# Mutations in a nanobody modelled against a bacterial endonuclease

The target was a bacterial endonuclease, with the sequence: MKYTIDELTAAKRQIDSTLHKLRETVKTFESKDNSERYKSQITLAKRRIKAFEIANYFIENEIKNC

The starting nanobody, numbered sequentially along its chain, was: EVQLVESGGGVVQPGGSLRLSCAASGFDISTYIMYWYRQAAGIERELIASIAYSGFTNYVDSVKGRFTISRDNSENTMYLQMNSLRAEDTGLYYCATLDSGGRRGRFVWGQGTLVTVSS

The two are predicted to dock like this:
Amino acid sequence: MKYTIDELTAAKRQIDSTLHKLRETVKTFESKDNSERYKSQITLAKRRIKAFEIANYFIENEIKNC
Amino acid sequence: EVQLVESGGGVVQPGGSLRLSCAASGFDISTYIMYWYRQAAGIERELIASIAYSGFTNYVDSVKGRFTISRDNSENTMYLQMNSLRAEDTGLYYCATLDSGGRRGRFVWGQGTLVTVSS
């Protein structure tokens, strides 16, 4: 069973919206004077960003092959 | 509109080096996964390297250790440093990305830049 190009594109758009928010969160916490207080939140956000980058890689390659 | 223009191709001897550039316009490469493909005569385009916006890179085994993908977000440009070039590296090199701004996601390609490795 395959997903359509429309479904893959829609999934990527949802991931990209979340990635934007995560990137802004990291930027905000890293800009604070005492950013060491937010180390665990930054780490969690970065792990989620990495997971969504991996997902987008596979989604984009699937779109390429449609 | 998303546009990509490759440059830096040329003729080089085996063992030589070249640096390819991919100038992007109409989008910010810092939030895109960017790809290099190559096409040898009689073969389909093949993915050879990618760089995610976090800086995470992937390479096909045949170029690993010899090619380095990188980007300069302030210049909106991606690069491919090619070292220890071999005859089998000869081909047309394309940069690519997915444009998902339209109704359907579509890969956007440049015109390509030719790399010829010959003695």

All structures and effects on binding were computed predictions, not measurements.

## Contacts across the three CDR loops

Trial 1 introduced Y35N, Y53T and R103Q, and predicted binding was far weaker. In CDR1, Tyr35 had rested against target Tyr57 and hydrogen-bonded to target Glu60, while CDR2 Tyr53 had covered target Leu19, Arg23 and Glu53. The variant could not be placed reliably on the target, perhaps because short polar side chains lacked the reach of the two rings. The starting nanobody remained the working design.

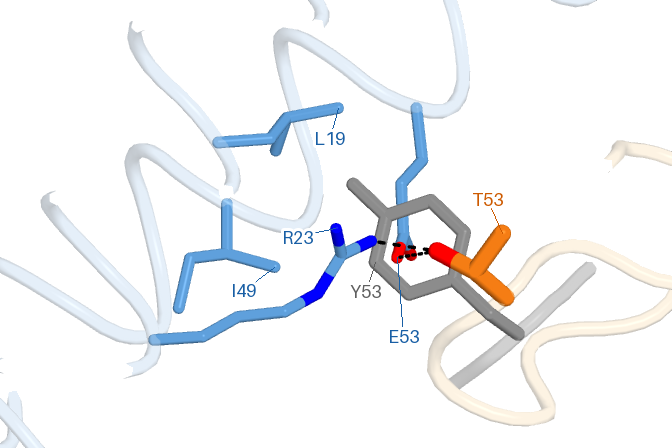
Y53T is shown with target Leu19, Arg23, Ile49 and Glu53, with the old side chain gray, the new one orange and target residues blue. Each close-up shows one of several predicted models, with close polar atoms joined by dashes; the text follows the consensus of the predictions, so the two can differ.

In trial 2, Y35I, R103H and G105T were predicted to be very harmful. No dependable binding mode emerged. Isoleucine cannot supply the hydrogen bond of binder Tyr35, and threonine may have distorted CDR3 where Gly105 had formed a backbone hydrogen bond with target Thr9.

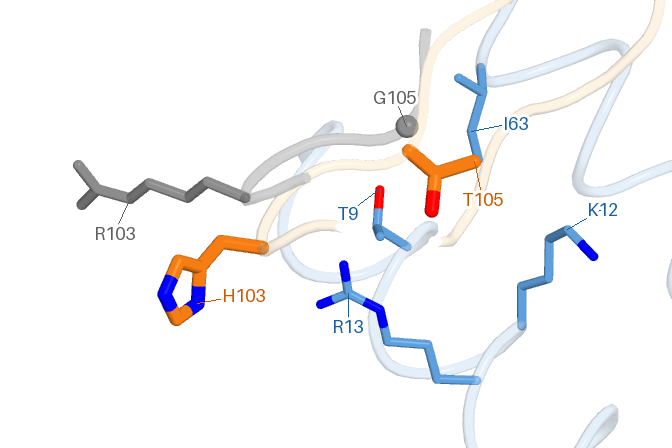
G105T and R103H are overlaid on the earlier pose, near target Thr9, Lys12, Arg13 and Ile63.

Trial 3 combined I33S, R104D and F107Y, and the variant was predicted to bind much more weakly. Its placement was uncertain. CDR3 Arg104 had formed a salt bridge with target Asp6, which aspartate would be expected to repel. Serine also offered less surface where CDR1 Ile33 had met target Asn56, Tyr57 and Glu60.

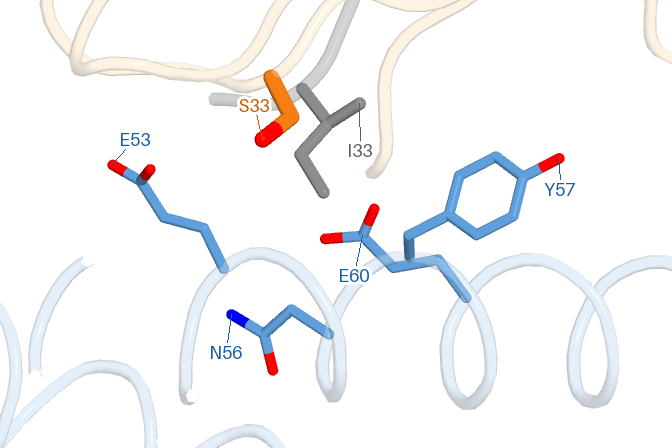
I33S is shown with target Glu53, Asn56, Tyr57 and Glu60.

With S54D, N58V and G101A in trial 4, predicted binding was far weaker. CDR2 Ser54 had made both side-chain and backbone hydrogen bonds with target Glu53, whereas the other two residues had only grazed the target. No reliable complex was obtained, but placing an acid beside that glutamate was a plausible cause.

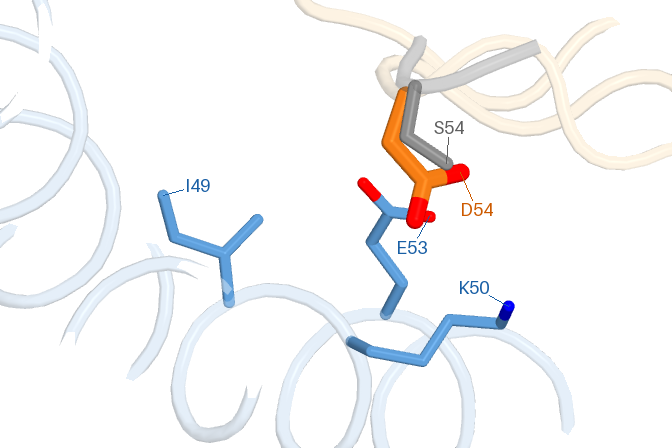
S54D is overlaid on the earlier pose, beside target Ile49, Lys50 and Glu53.

Trial 5 paired S50F and Y53D in CDR2, which was predicted to be harmful. Phe50 lay against target Tyr57, which serine had scarcely reached, and binder Asp53 formed a salt bridge with target Arg23. However, the aspartate also sat near the like charge of target Glu53. That repulsion and the lost tyrosine packing probably outweighed the gains.

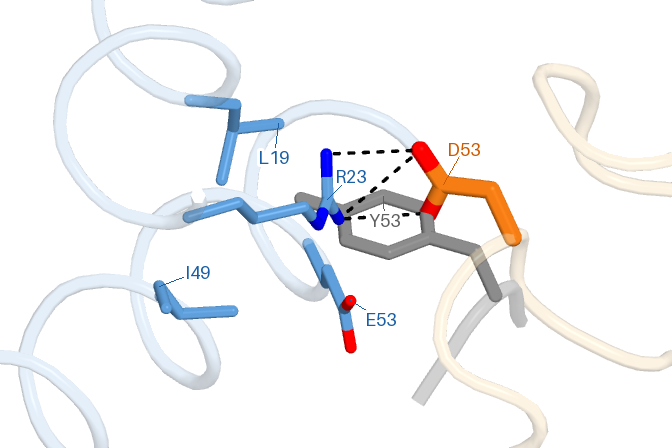
Y53D is shown with target Leu19, Arg23, Ile49 and Glu53.

The trial 6 variant, carrying I33R, R103P and G105A, was predicted to bind far more weakly. It had no well-defined position on the target. Arginine may have been too long for the space that binder Ile33 filled beside target Asn56 and Tyr57, and proline may have constrained CDR3.

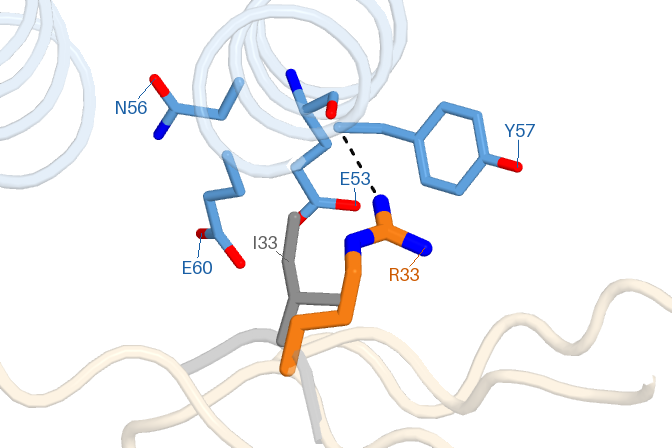
I33R is shown with target Glu53, Asn56, Tyr57 and Glu60.

## CDR3 and the tip of CDR2

N58T, L98H and R104E, in trial 7, were predicted to be very harmful. CDR3 Leu98 had nestled against target Lys12, Glu60 and Ile63, a site that may not suit polar histidine. Glutamate again reversed the charge facing target Asp6. The model was too uncertain to confirm either explanation.

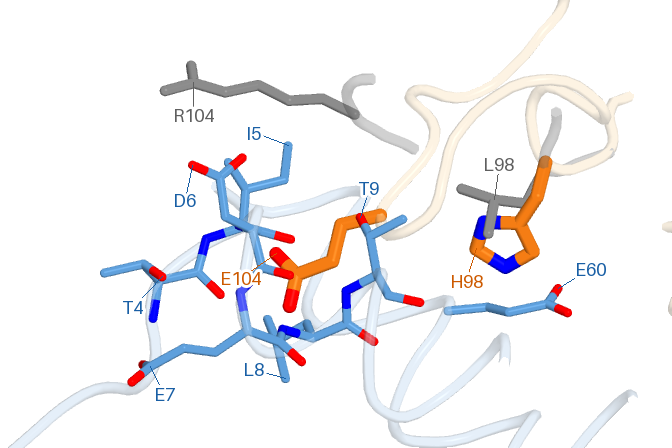
L98H and R104E are overlaid on the earlier pose, near target Ile5, Asp6, Thr9 and Glu60.

Trial 8 introduced Y53W, L98V and F107W, and predicted binding was much weaker. CDR3 Phe107 had lain against target Glu60 and Lys64. The mutations enlarged two aromatic residues and shortened an aliphatic one, largely preserving their chemistry. Without a reliable complex, the contacts did not explain the loss.

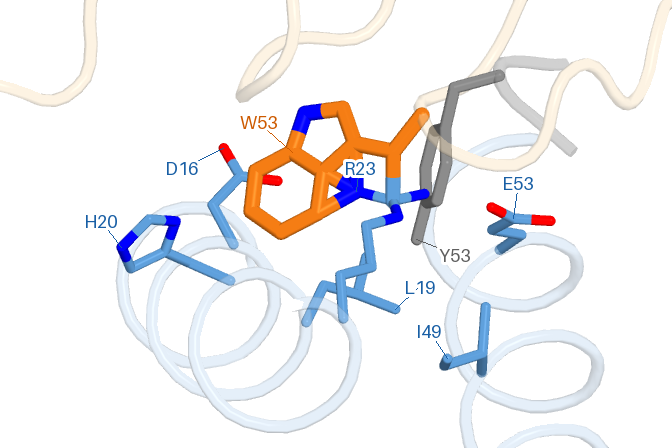
Y53W is shown with target Asp16, Leu19, His20, Arg23, Ile49 and Glu53.

In trial 9, Y53T and R103Y gave a variant predicted to bind far more weakly. Its orientation was unresolved. Binder Arg103 had only brushed target Asp6, Thr9 and Arg13, so losing the ring of binder Tyr53 seemed the likelier cause, although an effect on CDR3 shape remained possible.

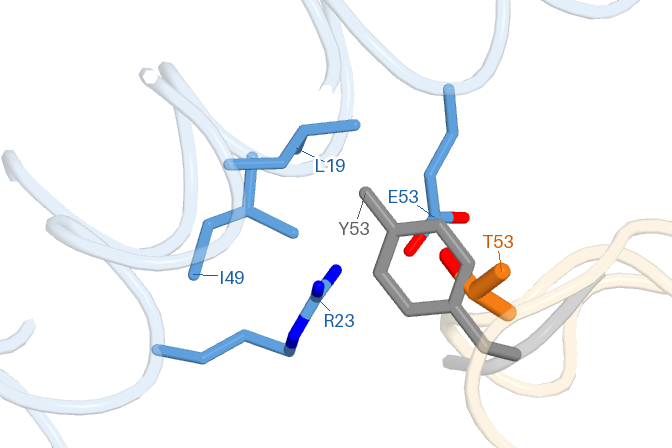
Y53T is overlaid on the earlier pose, beside target Leu19, Arg23, Ile49 and Glu53.

Trial 10 combined L98K, S100A and G105T, which were predicted to be strongly harmful. No trustworthy arrangement emerged. Lysine would bring a positive charge near target Lys12, and the other mutations may have disturbed the backbone hydrogen bonds linking binder Ser100 and Gly105 to target Arg13 and Thr9, respectively.

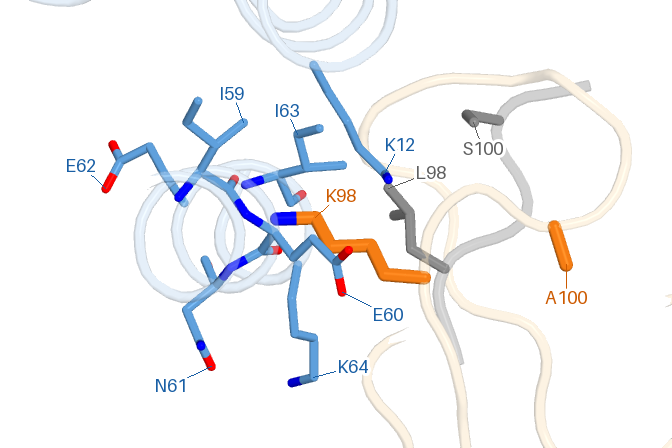
L98K and S100A are overlaid on the earlier pose, near target Lys12, Glu60, Ile63 and Lys64.

After Y53T, S54T and R103H in trial 11, predicted binding was far weaker. The variant could not be positioned with confidence. Threonine kept a hydroxyl at binder position 54 but added a branch near target Glu53. At position 53 it again removed the ring, possibly the same problem as in trials 1 and 9.

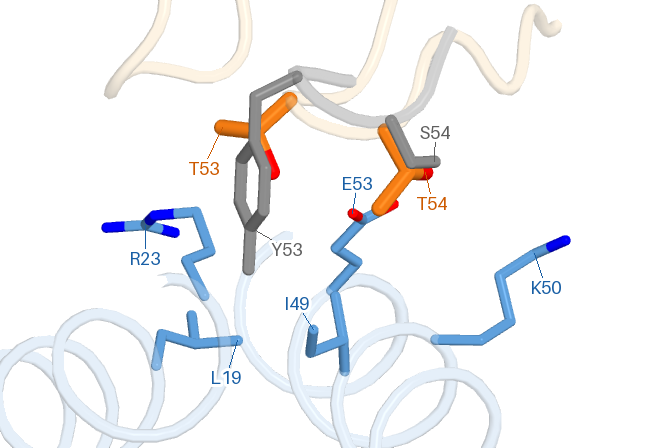
Y53T and S54T are overlaid on the earlier pose, beside target Leu19, Arg23, Ile49, Lys50 and Glu53.

Trial 12 introduced Y53W, N58L and F107W, and predicted binding was stronger. Binder Trp53 kept the contact with target Arg23, reached target Val26 and Ile49 in place of Leu19, and made a backbone hydrogen bond with target Glu53. CDR2 Leu58 settled against target Tyr57, which asparagine had hardly touched. Binder Trp107 retained the packing of phenylalanine and added a hydrogen bond to the backbone of target Glu60, as its indole nitrogen allows. Binder Phe56 also gained contact with target Ile54.

Broader nonpolar contact probably contributed. Both tryptophans had also appeared in trial 8, so the difference lay in adding N58L, keeping Leu98, or both. All three mutations entered the working design.

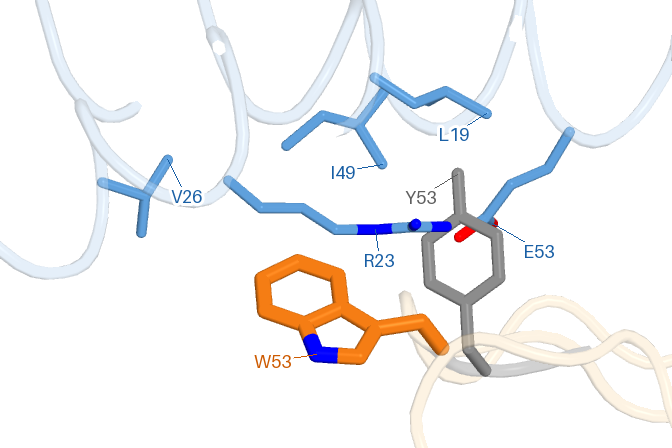
Y53W is shown with target Leu19, Arg23, Val26, Ile49 and Glu53.

## The surface around target Glu53

In trial 13, T31Q, I33N and A52R were predicted to be very harmful. CDR2 Arg52 kept alanine's contact with target Glu53 and formed salt bridges with it and target Glu60, while binder Asn33 hydrogen-bonded to Glu60. However, CDR1 lost the packing of Thr31 against target Arg23 and of Ile33 against target Tyr57. Binder Trp53 and Ser54 lost their backbone hydrogen bonds with target Glu53, and Trp53 shifted from target Ile49 to Leu19. The new polar contacts apparently did not make up for the disturbed fit.

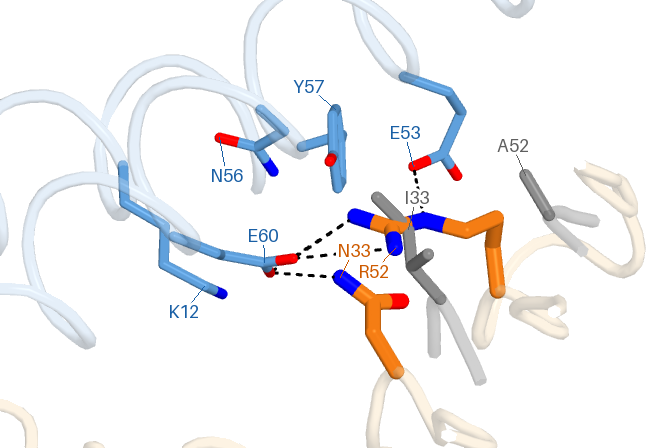
I33N and A52R are shown with target Lys12, Glu53, Asn56, Tyr57 and Glu60.

The trial 14 variant, with S54V, F56S and R104N, was predicted to bind much more weakly. No reliable complex formed in the model, and any of the mutations could have contributed. Valine lacked the hydroxyl that had bonded to target Glu53, serine removed the ring lying on target Lys50 and Ile54, and asparagine could not form the salt bridge with target Asp6.

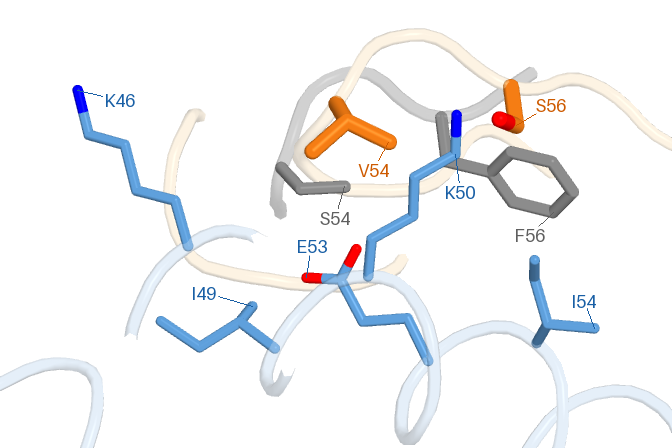
S54V and F56S are shown with target Lys46, Ile49, Lys50, Glu53 and Ile54.

Trial 15 paired S54D with R103Q, and predicted binding was far weaker. The binding mode was undetermined. As in trial 4, aspartate replaced a hydrogen-bond donor beside target Glu53, consistent with charge repulsion, although neither trial isolated that mutation.

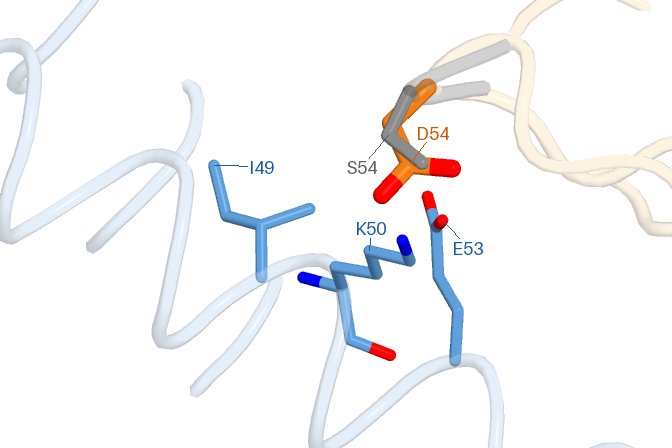
S54D is overlaid on the earlier pose, next to target Ile49, Lys50 and Glu53.

## The surface from target Ile54 to Ile63

L58F and L98V, in trial 16, were predicted to be strongly harmful. The variant's placement was unreliable. Phenylalanine may have crowded target Tyr57 where leucine had fitted, and the shorter valine may have left a gap beside target Ile63.

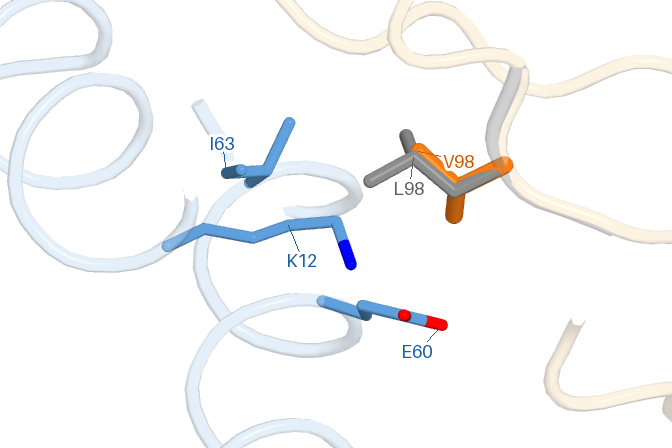
L98V is overlaid on the earlier pose, beside target Lys12, Glu60 and Ile63.

Trial 17 combined L98V and G105A, and the variant was predicted to bind more tightly. Binder Val98 still met target Lys12 and Glu60 but no longer reached Ile63, which binder Trp107 now contacted. In the working design, Gly105 had only skimmed the target, whereas Ala105 pressed against target Thr9 and made a backbone hydrogen bond with it.

Alanine may have steadied CDR3 and offset the shorter valine, support that was absent in trials 8 and 16. Neither mutation was tested alone, and both were carried forward.

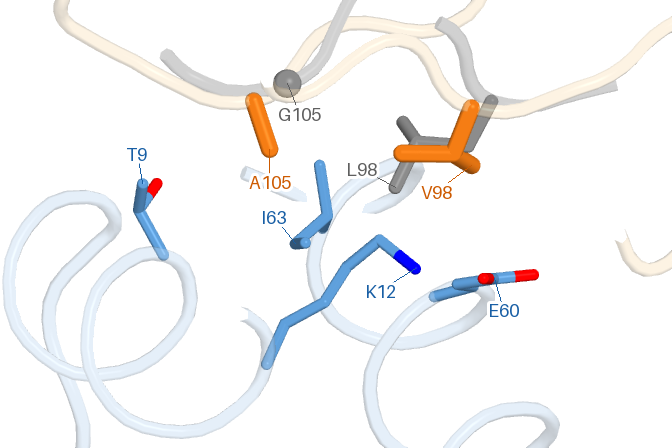
L98V and G105A are shown with target Thr9, Lys12, Glu60 and Ile63.

In trial 18, Y32H, F56L and R106K were predicted to be helpful. Binder Leu56 kept the contact with target Ile54 but gave up target Lys50, against which binder Ser54 now rested. Positions 32 in CDR1 and 106 in CDR3 had no persistent target contact before or after. Binder Thr31 and Ser100 lost their packing against target Arg23 and Lys12, respectively. The contacts did not clearly explain the gain, and all three mutations joined the working design.

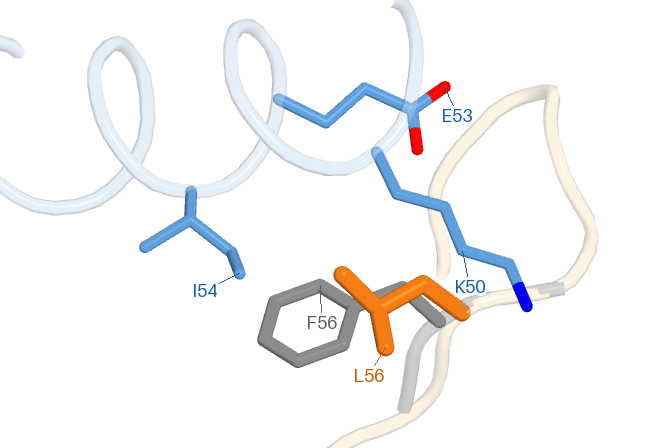
F56L is shown with target Lys50, Glu53 and Ile54.

## The whole interface

The best design carried Y32H, Y53W, F56L, N58L, L98V, G105A, R106K and F107W. Its interface was modelled with confidence, and its predicted binding was far stronger than that of the starting nanobody.

Its sequence was: EVQLVESGGGVVQPGGSLRLSCAASGFDISTHIMYWYRQAAGIERELIASIAWSGLTLYVDSVKGRFTISRDNSENTMYLQMNSLRAEDTGLYYCATVDSGGRRAKWVWGQGTLVTVSS

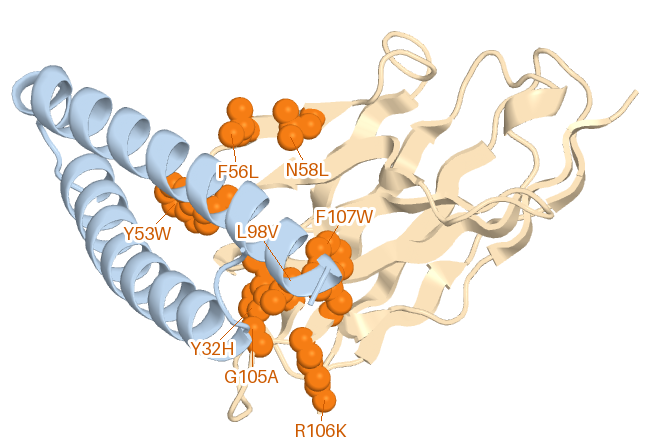
The final complex is shown with the target pale blue, the binder pale orange and the side chains that differ from the start as orange spheres.

The predictions favored broad nonpolar contact with the target's helices, although mutations were always grouped and individual preferences remain inferences. Binder position 53 suited a large aromatic residue, with tryptophan reaching target Arg23, Val26 and Ile49. Leucines at binder positions 56 and 58 covered target Ile54 and Tyr57, the latter together with binder Ile33, Tyr35 and Leu47. Binder Trp107 spanned target Glu60, Ile63 and Lys64, and framework Tyr37 and Trp109 also met that lysine. Position 98 suited an aliphatic side chain, with valine favored only alongside binder Ala105.

The favored polar contacts joined binder Tyr35, Ser54 and Arg104 to target Glu60, Glu53 and Asp6, respectively, calling for two hydroxyls and a positive charge. Backbone hydrogen bonds also tied CDR3 to target Thr9 and Arg13.

The predictions disfavored variants with acids at binder positions 53, 54 or 104, small residues at 35 or 53, polar or charged residues at 33 or 98, arginine at 52, or threonine at 105. Every variant that replaced binder Arg103 also fared poorly. Added salt bridges did not improve predicted binding when they came at the expense of existing packing or hydrogen bonds.